The starting design was an 84-residue helical minibinder directed at a cupin from Neomicrococcus. Every structure and binding outcome described here was computed rather than measured in an experiment.

Target sequence: MTKQSQEQVDRYIALMERQTSEGPTKHAVHELVRDGQLSQLLVYLAEGGQLSDHPKPPAAALQVLRGTITVAWTGENGVAQQEEIATGDLFVLPNAVHNVSPLGGAACFLLTRVVA

Starting binder: SRNFFREILARLSPKDRARFLSALRRYYRLYVKAERGGEDALSFEEDEEMSQAYNIAGAFARYVFGEEDEDFSMRELFRQFAAA

In silico complex, binder last:
């Protein structure tokens, strides 16, 4: 599959919203693109959800598509760090274990990563 | 009343029935694991598998019912599957 239209992406987001509203988790993940080592995931966080204690993949960045997220991690000096990433913003994930949560309501982001 | 699970099965080829059932079983297994173990019970890979299974089941439902069937519910489909 070489093209993902905005309509297709919106449909996947709507399905993840339904999944999280109906099921036991407040987050959902859908891989949009896999081309060799290139992986792009849609990640949906319902209000109150969280992706906890994720190790950094070898290379990863995200772009927020809906809402706002907070990414939190412990810095090299042991000091707590966080960033608020709004719709449209790009963010390169820290080289540390981090967690991601929605701020002020549900959020969705596109995670791009290099996988093995 | 309506049984969405049986309606979808009746309209699918044997090959598509197998894929539909596999998706329902995978979703339900992961659903139960998450329900018993709490929100963090699933690995990121299992989160992806659960969403993929949900989406596959949803695609079969859209194929059979279209997007305009106001009575259809994924929640009810999974409930009916679990009861079968």
């Amino acid at each position: 599959m070489t093209k993902q239209s905005q309509e297709q992406v919106d449909r996947y987001i709507a399905l993840m919203e339904r999944q999280t509203s109906e099921g036991p988790t407040k987050h959902a993940v859908h891989e949009l693109v896999r081309d060799g080592q290139l992986s792009q995931l849609l990640v949906y966080l319902a209000e109150g959800g969280q992706l906890s204690d994720h190790p950094k993949p070898p290379a990863a960045a995200l772009q927020v598509l809906r809402g706002t997220i907070t990414v939190a991690w412990t810095g090299e000096n042991g000091v707590a760090q966080q960033e608020e990433i709004a719709t449209g913003d790009l963010f390169v994930l820290p080289n540390a274990v981090h967690n991601v949560s929605p701020l002020g309501g549900a959020a969705c982001f596109l995670l791009t990563r290099v996988v093995a | 009343s309506r049984n969405f699970f049986r309606e979808i099965l009746a309209r699918l080829s044997p090959k598509d029935r197998a894929r539909f059932l596999s998706a329902l079983r995978r979703y339900y297994r992961l659903y139960v694991k998450a329900e018993r173990g709490g929100e963090d019970a699933l690995s990121f890979e299992e989160d992806e598998e659960m969403s993929q299974a949900y989406n596959i089941a949803g695609a079969f439902a859209r194929y059979v019912f279209g997007e305009e069937d106001e009575d259809f519910s994924m929640r009810e489909l999974f409930r009916q599957f679990a009861a079968a």

The binder's third helix formed most of the interface. Its F44 lay among target V29, L41, L51 and H54, while D47, S51 and Y54 hydrogen-bonded to target H27, Q19 and E22, respectively. Binder Y31 and A34, on the second helix, joined M50 around target P24, and R75, on the fourth, reached the backbone of target S21.

## Round 1: position 31

Y31->V, in the second helix, was expected to hurt binding. The tyrosine had covered G23 and P24 in a target loop, whereas valine reached only P24. A broad ring probably suited this stretch, where glycine leaves the backbone exposed. Y31 stayed.

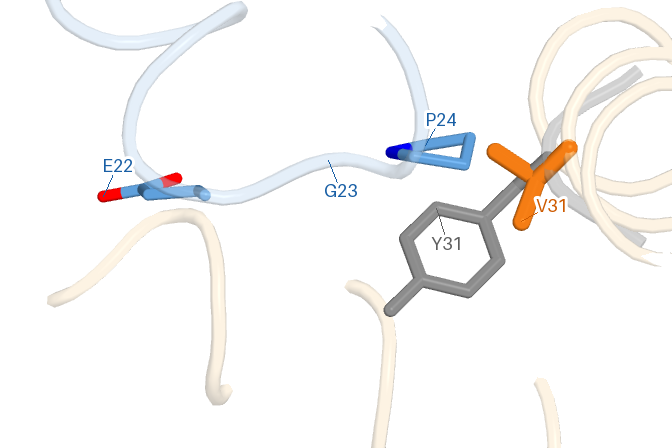
Y31->V beside target E22, G23 and P24, with the old side chain gray, the new one orange and target residues blue. The close-ups each come from a single predicted structure, whose polar contacts are dashed; only those that persist from model to model count as bonds in the text.

## Round 2: position 59

With A59->E, in the third helix, predicted affinity was higher. Alanine had made no lasting contact, but the longer, negatively charged glutamate formed a salt bridge with target R11. Binder N55 and R62 also gained contacts with target Y12 and R11, suggesting that the interface had extended. This became the best design so far.

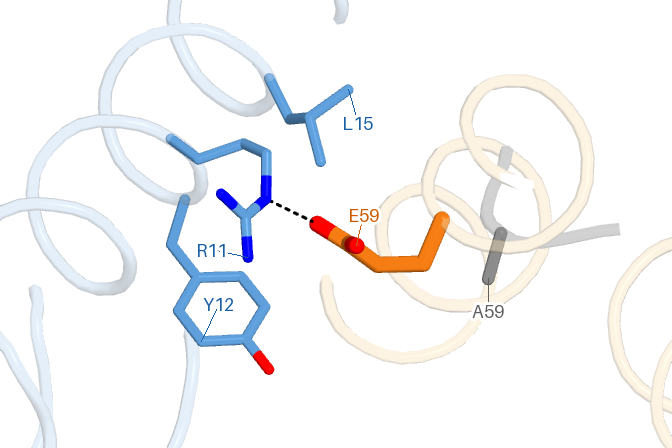
A59->E with target R11, Y12 and L15.

## Round 3: positions 35, 39 and 73

Together, E35->K in the second helix and the loop swaps E39->D and S73->T were expected to hurt greatly. Positions 35 and 39 only grazed the target before and after, and 73 remained out of steady contact. Binder E70 gained a salt bridge to target R18, while R75 left target E22. These shifts did not explain so large a decline, and all three swaps were dropped.

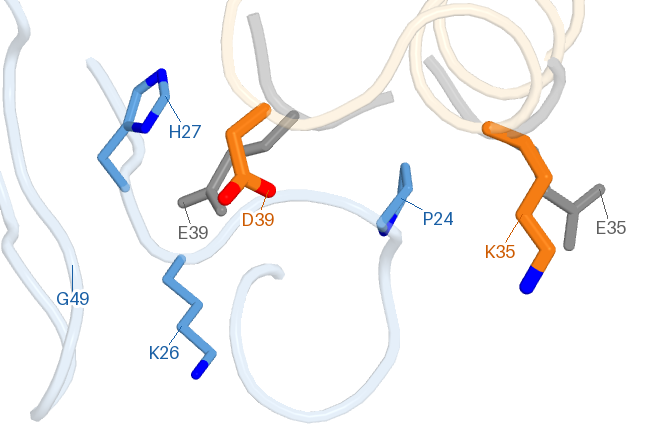
E39->D and E35->K near target P24, K26, H27 and G49.

## Round 4: position 47

Predicted affinity was much lower after D47->W in the third helix. Tryptophan still hydrogen-bonded to target H27, but traded contact with V29 for T25, and binder E59 lost its salt bridge to target R11. The bulky ring may have displaced a helix that the small aspartate let sit close. D47 was retained.

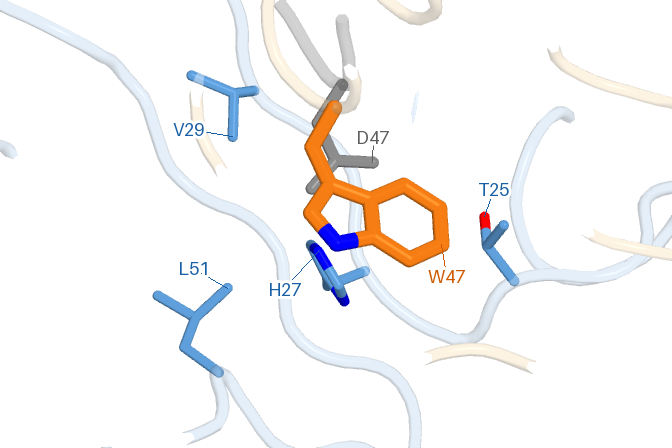
D47->W among target T25, H27, V29 and L51.

## Round 5: position 54

Y54->F, also in the third helix, lowered predicted affinity. The ring still rested against target L15, R18 and Q19, but without its hydroxyl it could not hydrogen-bond to E22. That bond was the likeliest cost, although binder E59 also loosened from target R11. The tyrosine stayed.

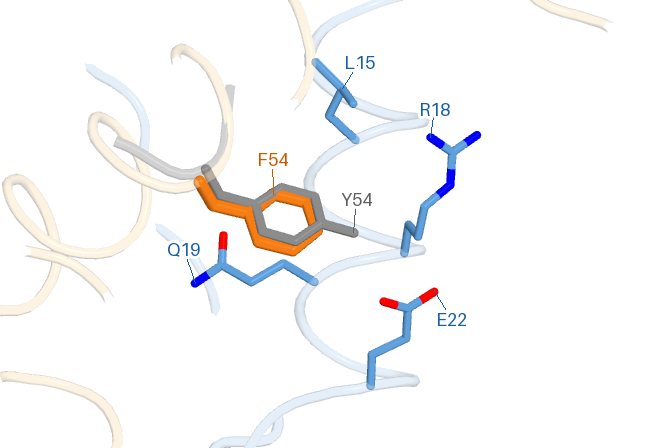
Y54->F with target L15, R18, Q19 and E22.

## Round 6: position 44

The third-helix swap F44->E was expected to hurt. Phenylalanine had occupied the nonpolar patch of target V29, L41 and L51, which glutamate abandoned for a salt bridge with R113. Binder D40 gained a hydrogen bond to target S52, but binder D47, S51 and E59 each lost some packing. In this setting the new polar contacts apparently fell short of repaying the losses, and F44 remained.

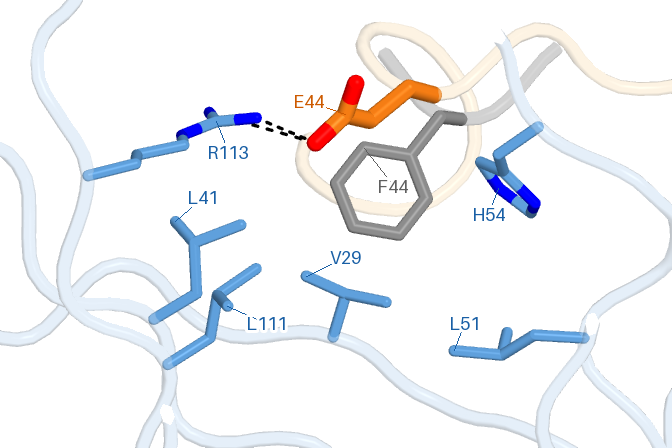
F44->E amid target V29, L41, L51, H54, L111 and R113.

## Round 7: position 75

For R75->Y, in the fourth helix, predicted affinity was lower. Both residues lay against target E22, and the tyrosine added a hydrogen bond through its backbone. However, the swap removed a positive charge beside that acidic residue, which may have mattered more. Binder E59 again loosened from target R11, and the swap was discarded.

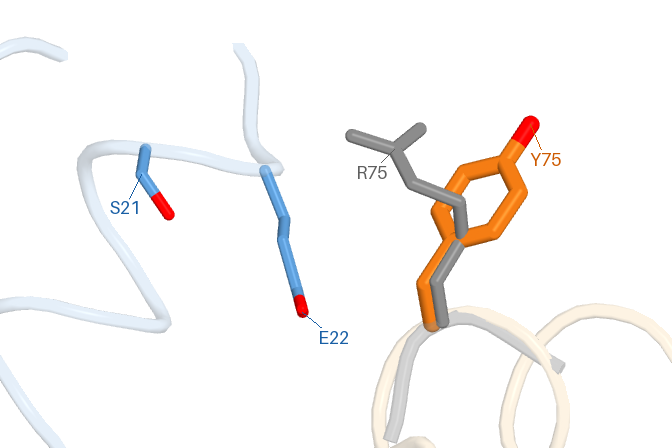
R75->Y next to target S21 and E22.

## Round 8: positions 62 and 73

R62->F in the third helix, paired with S73->T in a loop, was expected to hurt. Binder R62 had leaned against target R11 despite their matching charges. Phenylalanine removed that repulsion but hardly reached R11, and binder E59 lost packing there too. Position 73 made no steady contact either way. Lost packing was a plausible cause, though neither swap was tested alone. Both were dropped.

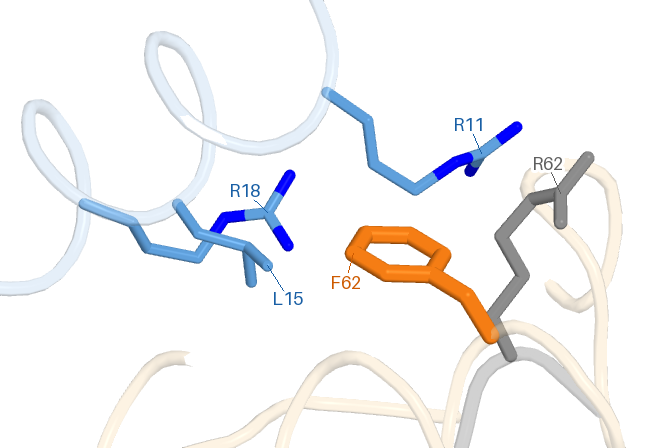
R62->F near target R11, L15 and R18.

## Round 9: positions 39, 50 and 74

The combination of E39->D in a loop, M50->F in the third helix and M74->F in the fourth raised predicted affinity. Methionine at 50 had met only target P24, while the broader phenylalanine also covered T25. Binder D39 stayed peripheral, and position 74 gave up target R18 for a faint contact with E22. Meanwhile, binder E48 settled against target H30 and hydrogen-bonded to the E31 backbone. No swap could be credited individually, and all three entered the best design so far.

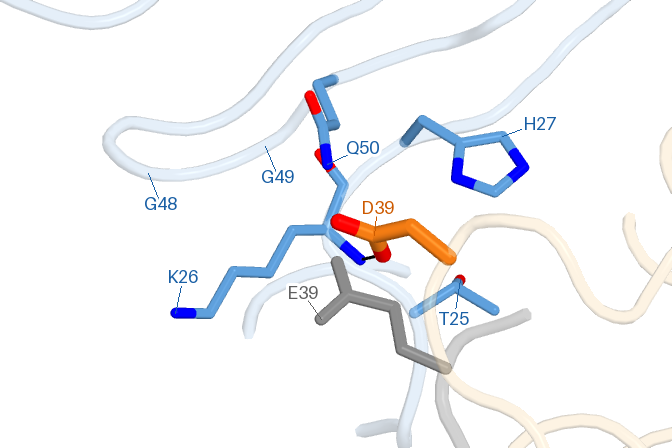
E39->D beside target T25, K26, H27, G48, G49 and Q50.

## Round 10: position 44

Tried on this newer design, F44->E left predicted affinity about the same. It again exchanged target V29, L41 and L51 for a salt bridge to R113, but this time the binder's other contacts held. The worth of that trade therefore seemed to depend on the surrounding interface. With no clear gain, F44 stayed.

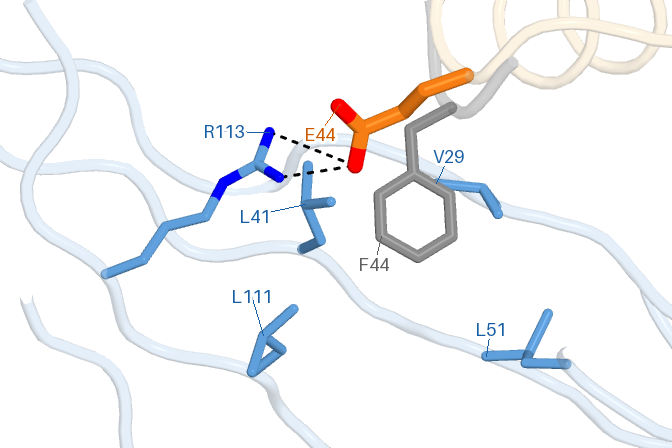
F44->E with target V29, L41, L51, L111 and R113.

## Round 11: positions 50, 74 and 75

With F50->M, F74->M and R75->E, predicted affinity fell sharply. Position 50 lost target T25, position 74 still only brushed E22, and binder E48 lost its hold on target H30 and E31. Glutamate at 75 gave up the hydrogen bond to the target S21 backbone and put a negative charge against E22. Both methionines had been present in earlier best designs, so the charge reversal was a natural suspect, though it was not isolated. None was kept.

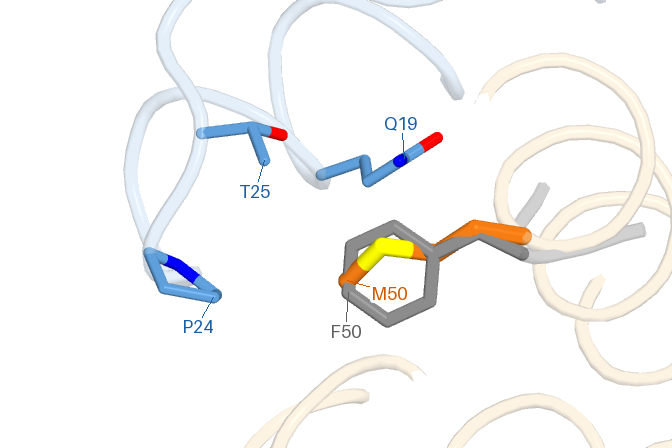
F50->M near target Q19, P24 and T25.

## Round 12: positions 39, 48 and 74

D39->W in a loop, E48->I in the third helix and F74->L in the fourth were together expected to hurt considerably. Tryptophan gained contact with target Q50, and leucine remained marginal. Isoleucine, whose side chain cannot hydrogen-bond, moved from target H30 and E31 to V29 and L41. Binder R75 also lost its bond to target S21. The missing hydrogen bonds may have outweighed the added packing and a new salt bridge from binder E45 to target R113. The set was rejected.

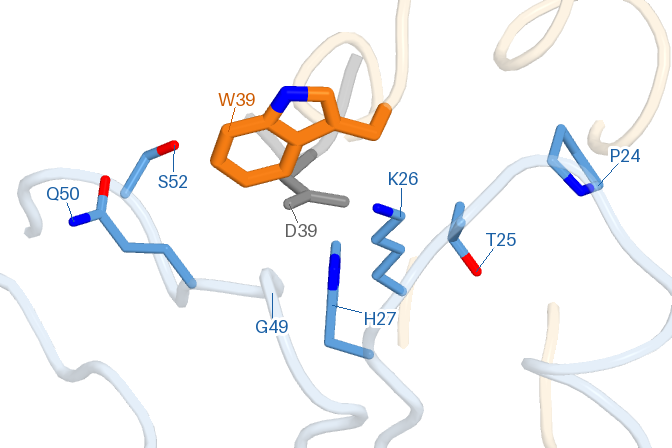
D39->W with target P24, T25, K26, H27, G49, Q50 and S52.

## Round 13: position 50

F50->S alone made predicted affinity much lower. The ring had covered target P24 and T25, whereas the small, polar serine merely skimmed Q19. With no other contact changing, the likely cause was the loss of nonpolar cover over the proline. F50 stayed.

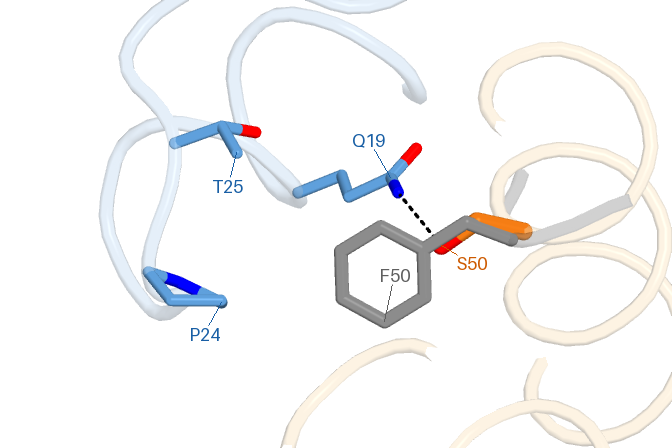
F50->S beside target Q19, P24 and T25.

## Round 14: positions 50, 54 and 67

F50->V, Y54->F and the loop swap E67->Q were jointly expected to hurt a great deal. Valine, though nonpolar, failed to reach target P24 and T25, suggesting that position 50 needed length as well. Position 54 again lost its hydrogen bond to target E22, and binder E48 lost its bond to the target E31 backbone. Position 67 had no lasting contact before or after. The design was set aside.

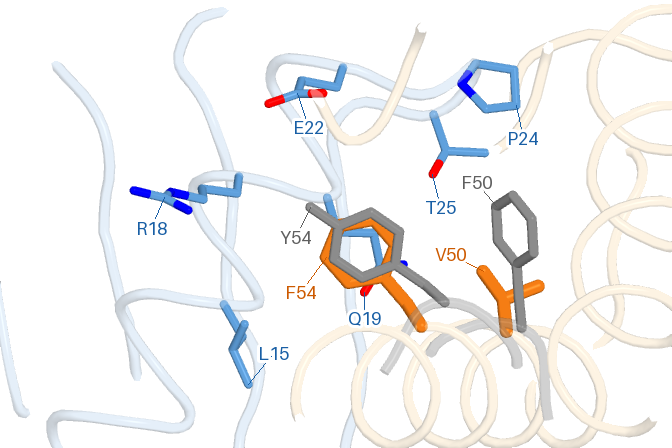
Y54->F and F50->V with target L15, R18, Q19, E22, P24 and T25.

## Round 15: positions 34 and 51

A34->V in the second helix and S51->T in the third gave higher predicted affinity. Valine extended alanine's contact with target P24 to include T25. Threonine added a methyl group while preserving serine's hydrogen bonds to target Q19 and the V29 backbone. Binder Y54 and N55 closed against target L15, and E48 gained a hydrogen bond to target H30. The modest extra bulk may have tightened the fit, though the two contributions could not be separated. Both were carried forward.

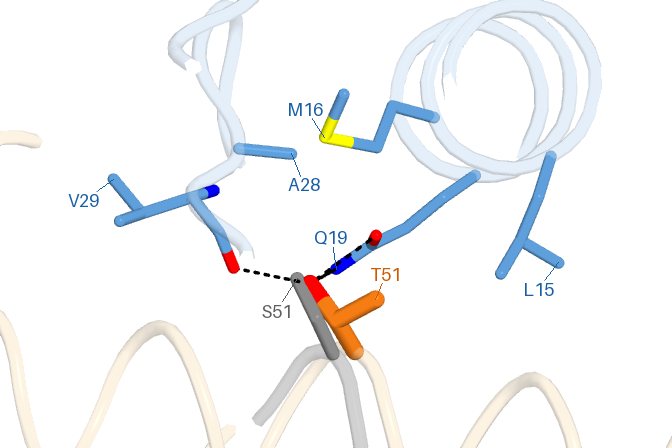
S51->T among target L15, M16, Q19, A28 and V29.

## Round 16: position 48

E48->D, in the third helix, was expected to help. Aspartate kept the hydrogen bonds to target H30 and the E31 backbone, but came close to the negative charge of E31, and binder F50 slipped off target T25. The contacts did not explain the gain, although a shorter side chain may lose less freedom in making the same bonds. The swap was kept.

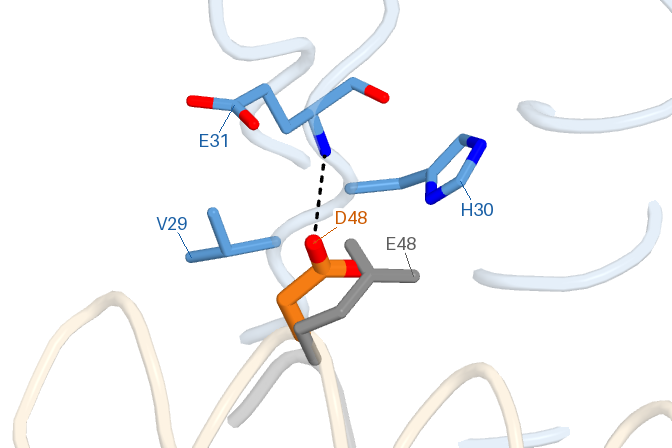
E48->D with target V29, H30 and E31.

## The final design

The round 16 design was the best overall, with a confidently modelled interface and much higher predicted affinity than the start. It carried A34->V, E39->D, E48->D, M50->F, S51->T, A59->E and M74->F. The salt bridge from binder E59 to target R11 was no longer seen, while binder E45 paired with target R113.

Final binder: SRNFFREILARLSPKDRARFLSALRRYYRLYVKVERGGDDALSFEEDDEFTQAYNIAGEFARYVFGEEDEDFSFRELFRQFAAA

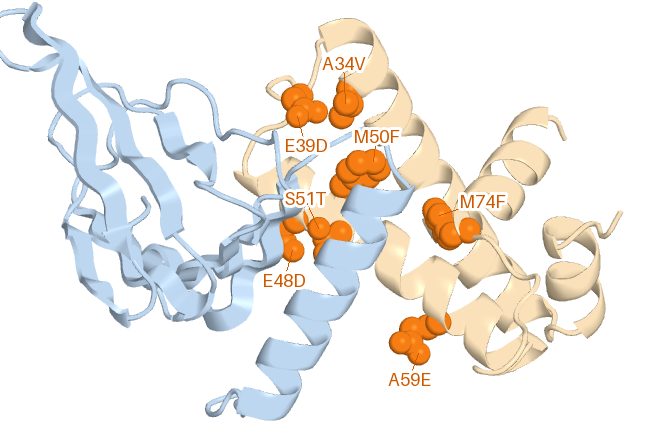
The final complex, with the target pale blue, the binder pale orange and side chains that differ from the start shown as orange spheres.

## What this target wants

The predictions favored nonpolar cover over target P24, supplied by an aromatic residue at binder position 31, a large hydrophobic one at 50 and, in the best design, valine at 34. Along the target's H27 to E31 strand, they favored compact hydrogen-bonding residues: aspartate at binder positions 47 and 48, and serine or threonine at 51. Near target E22, they preferred tyrosine with its hydroxyl at 54 and arginine at 75. Phenylalanine at 44 suited the target's V29, L41 and L51 patch, although glutamate matched it in one setting. Glutamate at 59 was expected to help when introduced, even though its salt bridge did not persist.

The predictions argued against shrinking 31 or 50, placing a bulky ring at 47, and removing the hydroxyl at 54 or the positive charge at 75. New contacts often failed to raise predicted affinity when they came at the expense of existing ones.